# A minibinder against intracellular septation protein A

The binder covered the edge of the target's last β-strand and the helical surface beside it, an area that mixes exposed backbone, hydrophobic side chains and acidic groups. The target was intracellular septation protein A from Gammaproteobacteria, possibly a single domain of it. The 84-residue minibinder paired its second strand with that edge and laid its first helix alongside.

Target sequence: MSTNMVVYINDSRRIEFDRGSSLPGQVRHRLEALDLELARGVELPQGRIDTPTTEQKAHFAIEQLLNQLTREAGDSAVASLWCAYVATRLPALAAIRVAETAEGFEVDLQFD

Starting binder: SDEEKLELSTAIIREMYELIEIVRRNPGDRRVVERAIRRLYELKRIVEERLPGFLEARIDVSYSGGLASVVFGVKRRMPKRRRR

The predicted pose of the binder on its target:
Amino acid sequence: MSTNMVVYINDSRRIEFDRGSSLPGQVRHRLEALDLELARGVELPQGRIDTPTTEQKAHFAIEQLLNQLTREAGDSAVASLWCAYVATRLPALAAIRVAETAEGFEVDLQFD
Amino acid sequence: SDEEKLELSTAIIREMYELIEIVRRNPGDRRVVERAIRRLYELKRIVEERLPGFLEARIDVSYSGGLASVVFGVKRRMPKRRRR
Repeated sequence: MSTNMVVYINDSRRIEFDRGSSLPGQVRHRLEALDLELARGVELPQGRIDTPTTEQKAHFAIEQLLNQLTREAGDSAVASLWCAYVATRLPALAAIRVAETAEGFEVDLQFD
Repeated sequence: SDEEKLELSTAIIREMYELIEIVRRNPGDRRVVERAIRRLYELKRIVEERLPGFLEARIDVSYSGGLASVVFGVKRRMPKRRRR
């Protein structure tokens, strides 16, 4: 199991989450609030899921994270929150690697 | 259909995740490790047969001091436009 989760965009390290550090209570509460919000349903590329599993919520969170990191107007605080959500809900996820292409992005997920 | 492929890919990733967790909890149990690795490669073959161009999977197995370490990765395409 990896202690850290790292997000790379075009081979550049953009965010790292240290699973070994304690989460501030404010952050923990915000992650719990996100769990409740996502439990009401998530919109994935192929359709809406009304009762998402933990994995489906985490995949939605990955998309939100990448939206924040790949846009010029992205919000680093929002990206950090989604990163924390993904890292805590998928503890085996060690790395997210994103490569920009002409048609979109290739997303590589490494689980250890 | 794309919906069916998404559902299959999600189920495969979940099972692969569970399998590496089983090895992590039982890294010296030869029987458990061999069964998990076998299933992981079965899932990779399913990805190749049913999800070509949609999902790619890789599996890495190593041993150190009689203890197994198994990891996996997946690669998929995420389109720029998300609305439909």

All structures and binding outcomes here were computed, and none was measured. Each trial made replacements in the running best, initially the starting binder.

## The first helix and the paired strand

Trial 1 made the replacements R24→N/F72→Q. Binder R24, in the first helix, had touched target M1, while F72, in the second strand, had rested on target F111 and hydrogen-bonded through its backbone to Q110 and F111. The variant was predicted to bind far more weakly than the running best. No reliable pose emerged. Losing the aromatic ring may have destabilized the strand pairing, although the two replacements were not separated.

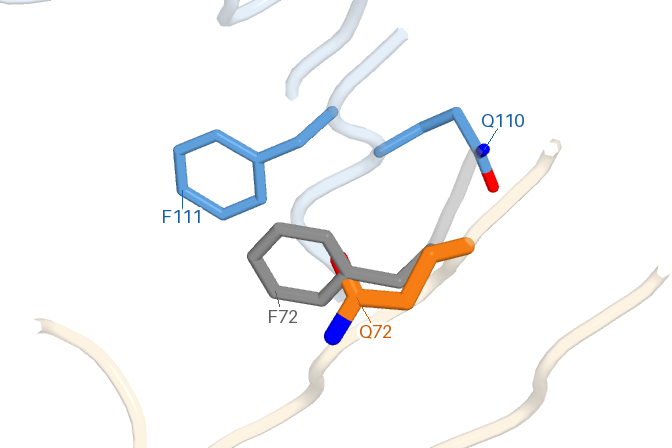
F72→Q laid onto the earlier pose, with the old side chain gray, the new one orange, and target Q110 and F111 blue. Each close-up shows one of several predicted models, with close polar atoms joined by dashes; the discussion ignores those that don't recur across predictions.

Trial 2 tried R14→Y/E21→D in the helix. Binder R14 had formed a salt bridge with target E55, and E21 had only grazed target M1 and A92. Introducing the pair gave looser predicted binding. Y14 lay against target E55, Q56 and H59, and D21 made no lasting contact. Binder I13 also lost target F111, and Y17 lost target A92. Trading a charge pair for a bulky ring may have shifted the helix.

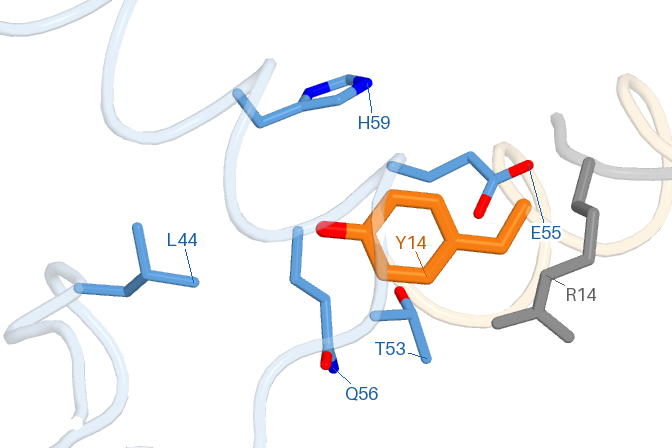
R14→Y beside target E55, Q56 and H59.

Trial 3 introduced Y17→V/R24→K. Binder Y17 had contacted target L90, P91, A92 and F111, with a hydrogen bond to the A92 backbone, and R24 had touched target M1. With these in place, the binder was expected to bind better, and it became the running best. V17 kept target A92 and F111, while K24 hydrogen-bonded to the backbone of target D112. Tyrosine may have been too bulky here despite its wider contacts, but neither replacement was tested alone.

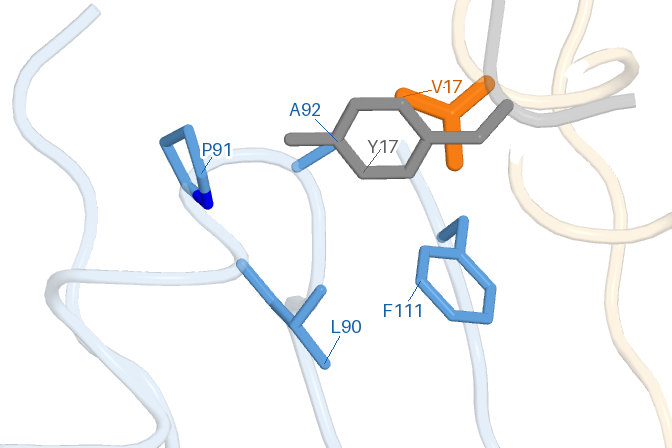
Y17→V near target L90, P91, A92 and F111.

## The strand edge and its flanks

Trial 4 placed V74→R/M78→F in the second strand. Binder V74 had packed against target L109 and paired with its backbone. M78 had touched target E63 and V107 and paired with the backbone of F105. Modelled binding deteriorated sharply, and the complex could not be placed with confidence. A long, charged arginine would probably sit poorly against a leucine, though this trial alone could not assign the blame.

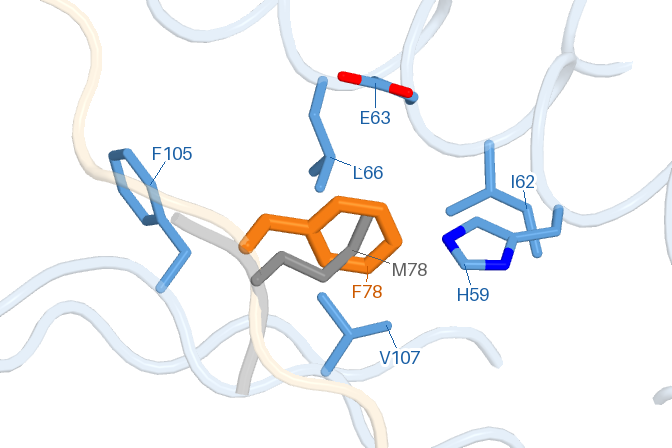
M78→F among target H59, I62, E63, F105 and V107.

Trial 5 combined V74→L/K80→H. Binder V74 had sat on target L109, and K80, in the loop beyond the strand, had touched target G104 and F105 and formed a salt bridge with E100. In this binder, the pair greatly reduced predicted binding. L74 kept its backbone bond but leaned on target F111 instead, H80 retained only target F105, and binder R58 and F72 lost their hydrogen bonds to target Q110. Crowding by leucine, the missing salt bridge, or both could account for the drop.

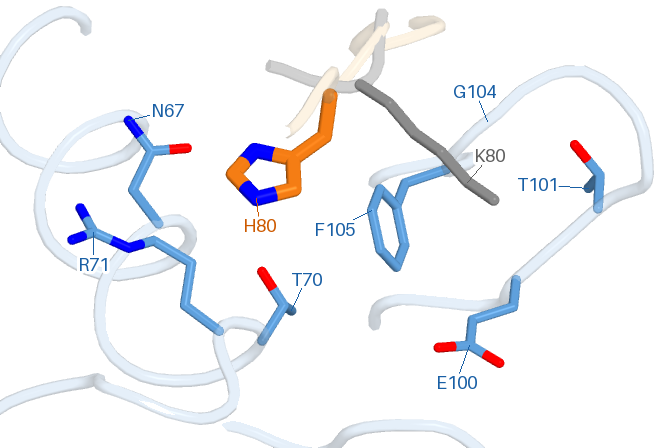
K80→H near target E100, G104 and F105.

Trial 6 made I20→R/R81→Y. Binder I20, in the helix, had lain against target F111 and D112, while R81, in the tail, had brushed target N67. The variant was expected to show much weaker binding than the running best. R20 hydrogen-bonded to the backbone of target D112, and Y81 reached target R71. Meanwhile, binder K24 lost its bond to target D112, V17 left target A92, and R58 lost its bond to target Q110. Accommodating arginine near F111 may have disturbed this end of the interface, though the tyrosine could also have contributed.

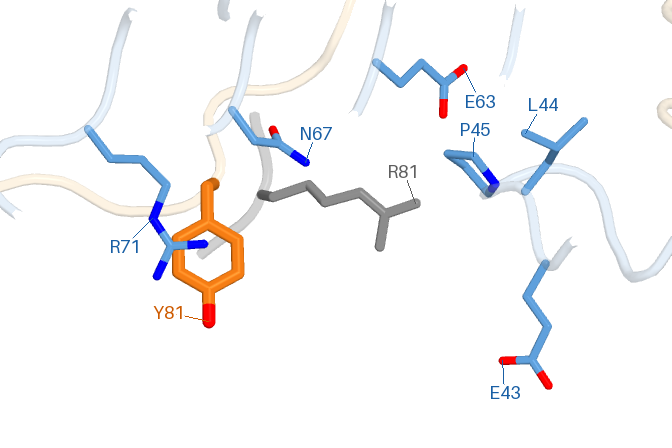
R81→Y with target P45, N67 and R71.

Trial 7 tested E21→K/V71→L. Binder E21 had only skimmed target M1, A92 and D112, and V71 had touched target D112. With this pair introduced, computed binding was looser, so the trial 3 design remained the running best. K21 found no stable partner and L71 still touched D112, but binder R58 and F72 lost their hydrogen bonds to target Q110. A small shift of the strands is possible; the replaced residues' own contacts explained little.

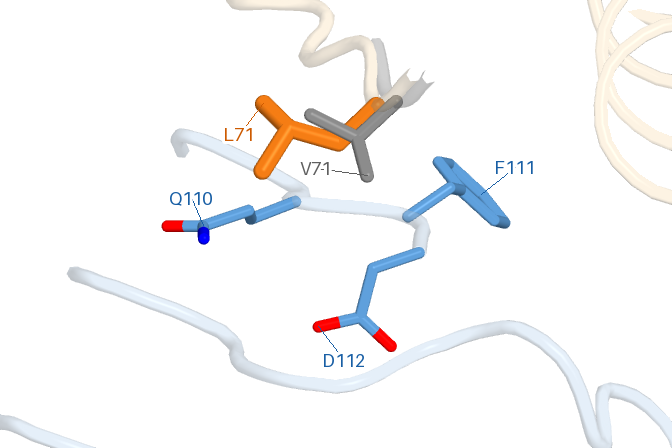
V71→L beside target Q110, F111 and D112.

## The target's helical face

Trial 8 introduced E7→H/V17→Q in the first helix. Binder E7 had made glancing contact with target Q56, and V17 had rested on target A92 and F111. With both in place, the binder was predicted to bind better, and they were carried forward. H7 packed against target I49 and hydrogen-bonded to Q56, while Q17 kept target F111 and hydrogen-bonded to E55. Binder L6 also reached target I49, and T10 bonded to Q56. Side chains able both to pack and to donate hydrogen bonds probably suited this partly polar, acidic surface.

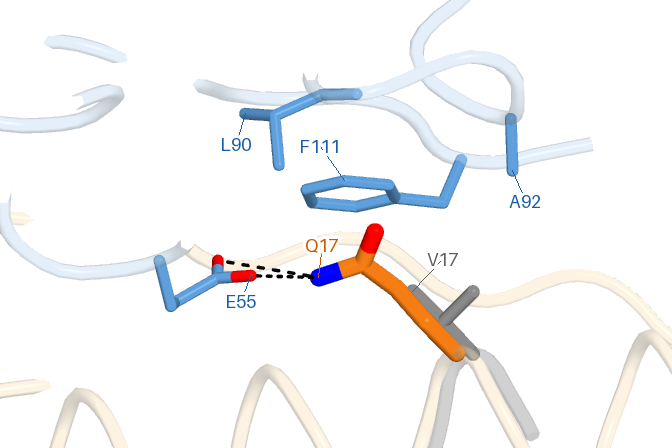
V17→Q among target E55, L90, A92 and F111.

Trial 9 tried E3→L/R76→M. Binder E3 had scarcely reached target Q46 and R48. R76, in the second strand, had touched and hydrogen-bonded to target H59 and paired with the backbone of V107. Modelled binding improved, making this the running best. L3 settled against target Q46, G47 and I49, and M76 kept the backbone pairing while packing against target L109. Binder L6 moved from target I49 to H59, which M78 now touched as well. Exchanging charged side chains for hydrophobic ones plausibly allowed a closer fit, though the share of each was unresolved.

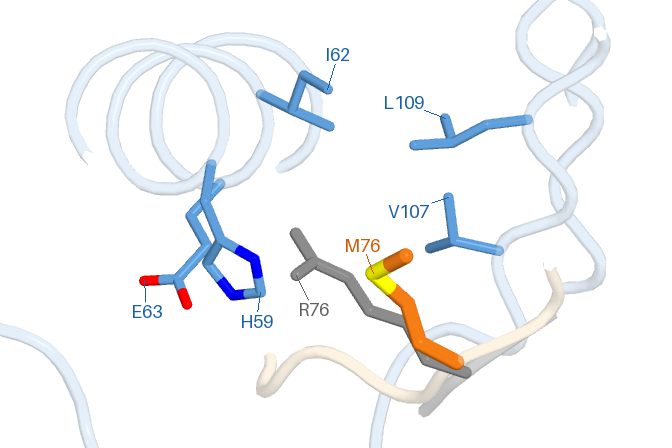
R76→M near target H59, E63, V107 and L109.

## Around the target's final strand

Trial 10 made K24→Y/R84→V. Binder K24 had hydrogen-bonded to the backbone of target D112, and the terminal R84 had no regular partner. In this binder, the pair left predicted binding essentially unaltered and was not kept. Y24 touched target M1 instead, and V84 stayed free. The bond to D112 therefore seemed to matter little, unless the new contact made up for it.

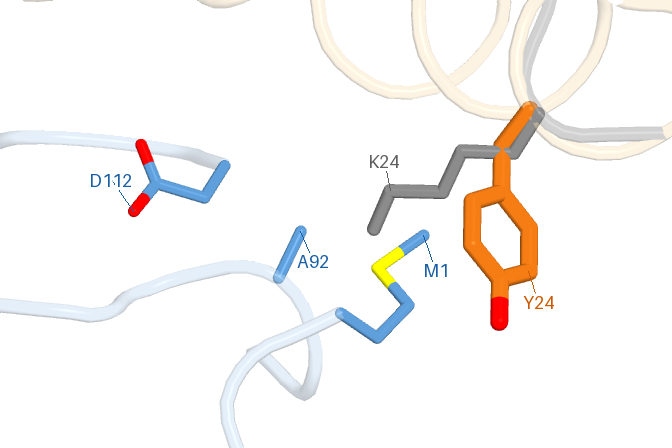
K24→Y with target M1, A92 and D112.

Trial 11 combined R14→M/V74→P. Binder R14 had lain against target E55, and V74 had met target L109 through both side chain and backbone. The variant was predicted to bind far more weakly than the running best, and it yielded no trustworthy pose. Proline lacks the amide hydrogen used in strand pairing and restricts the backbone, making it the likelier cause. An effect of M14 could not be excluded.

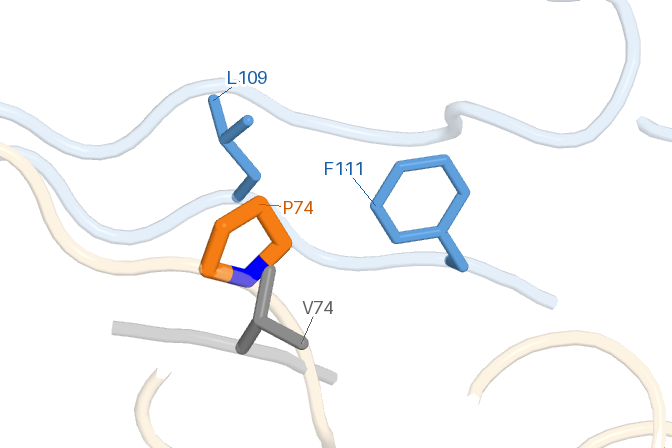
V74→P opposite target L109 and F111.

Trial 12 tested S9→A/K24→R. Binder S9 had made no consistent target contact, while K24 had bonded to the backbone of target D112. When these were introduced, computed binding held steady, and the running best stood. A9 remained out of contact, and R24 merely grazed target M1. Restoring the original arginine at little apparent cost suggested that position 17 had mattered more in trial 3.

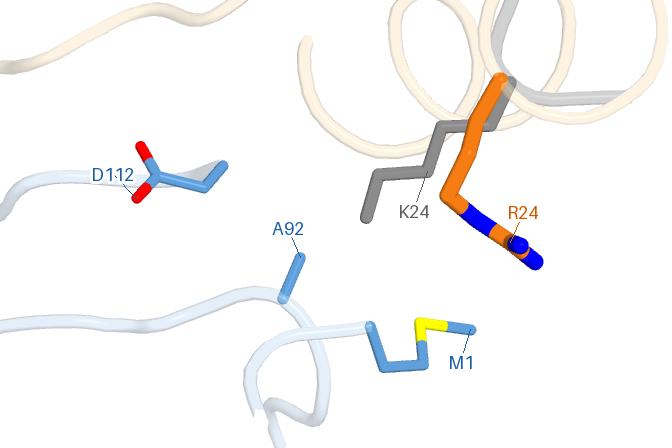
K24→R near target M1, A92 and D112.

Trial 13 introduced I20→A/R77→E. Binder I20 had packed against target F111 and D112, and R77, in the second strand, had lightly touched target F105 and E106. With these in place, the binder was expected to bind about the same, and neither was retained. A20 lost contact, E77 sat near the like-charged target E106, and binder K75 gained contact with E106, perhaps offsetting the repulsion. The tolerance for alanine suggested that trial 6 had suffered from what was added more than from the loss of isoleucine.

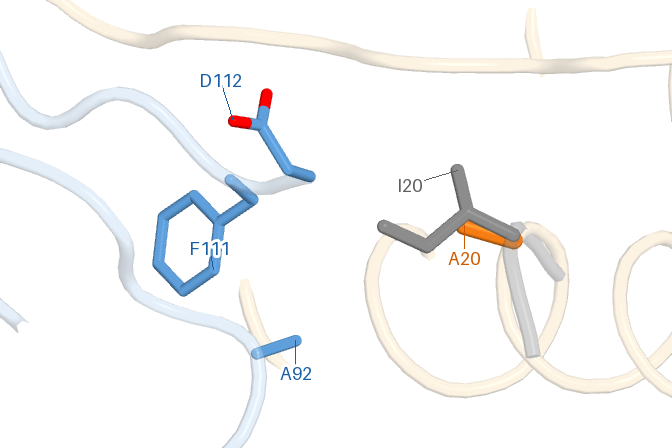
I20→A beside target A92, F111 and D112.

## Around target Q46 and H59

Trial 14 tried L6→E/R84→K. Binder L6 had touched target L44, Q46 and H59, and R84 had no steady contact. Predicted binding remained comparable, leaving the running best unchanged. E6 kept target L44 and Q46 and hydrogen-bonded to H59, while K84 stayed free. Binder L3 lost target Q46 and M76 lost target L109, but P79 gained target E63. These gains and losses may have roughly cancelled.

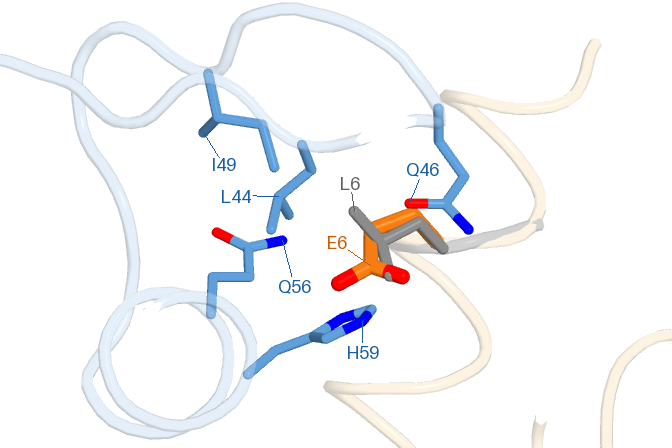
L6→E among target L44, Q46 and H59.

Trial 15 made L6→E/M78→F. Binder L6 had contacted target L44, Q46 and H59, and M78 had nestled among target H59, I62, E63, F105 and V107. The pair did not appreciably alter modelled binding and was set aside. E6 behaved as before, and F78 kept methionine's partners and its backbone bond to target F105, although binder F72, M76 and R81 lost some contact. Since phenylalanine was tolerated here, V74→R was the likelier source of the large drop in trial 4.

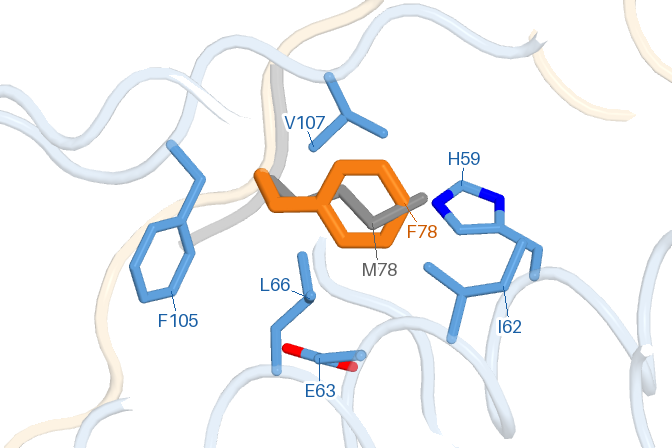
M78→F with target H59, I62, E63, F105 and V107.

Trial 16 combined L6→Q/F54→Q. Binder L6 had rested on target L44, Q46 and H59, and F54, in a loop, had touched target Q46. The variant was predicted to bind on par with the running best and was not adopted. Q6 kept target L44 and Q46 and hydrogen-bonded to Q56, Q54 lost contact, and binder P79 reached target E63. This patch was probably polar enough to accept a hydrogen bond in place of some packing.

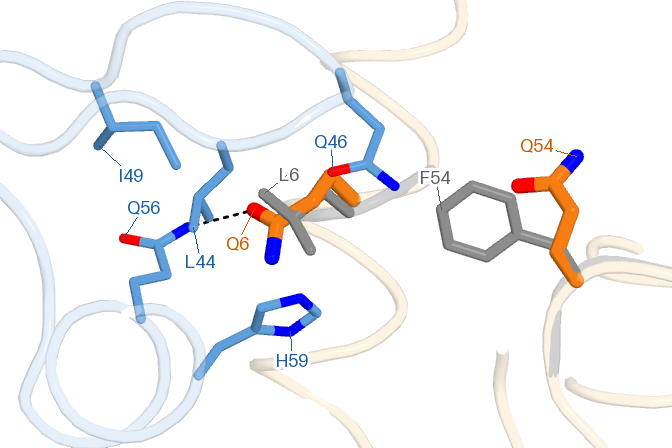
L6→Q/F54→Q near target L44, Q46, Q56 and H59.

## The whole interface

The overall best was the trial 9 design, carrying E3→L/E7→H/Y17→Q/R24→K/R76→M. It had a confidently modelled interface and was predicted to bind far better than the start.

Final binder: SDLEKLHLSTAIIREMQELIEIVKRNPGDRRVVERAIRRLYELKRIVEERLPGFLEARIDVSYSGGLASVVFGVKMRMPKRRRR

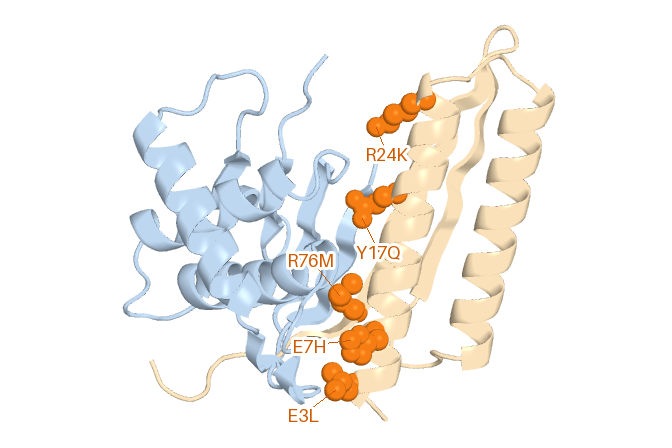
The final complex, with the target pale blue, the binder pale orange and the side chains that differ from the start as orange spheres.

The predictions favored a binder strand whose positions 72, 74, 76 and 78 paired with target F111, L109, V107 and F105 and carried hydrophobic side chains: phenylalanine, a compact valine, methionine, and methionine or phenylalanine, respectively. Along the binder helix, they favored leucine at 3 against target I49, and side chains at 7 and 17 that could pack while hydrogen-bonding to target Q56 and E55. They also favored keeping binder R14, R58 and K80 opposite the target's acidic E55, D108 and E100, though R58 was never varied. Binder positions 6, 9, 24, 54, 77 and 84 appeared more forgiving.

The choices to avoid, by these predictions, were arginine, leucine or proline at binder position 74 and, less certainly, glutamine at 72, arginine at 20, and replacement of R14, E21 or K80. Because replacements always came in pairs, each single-position preference remained an inference.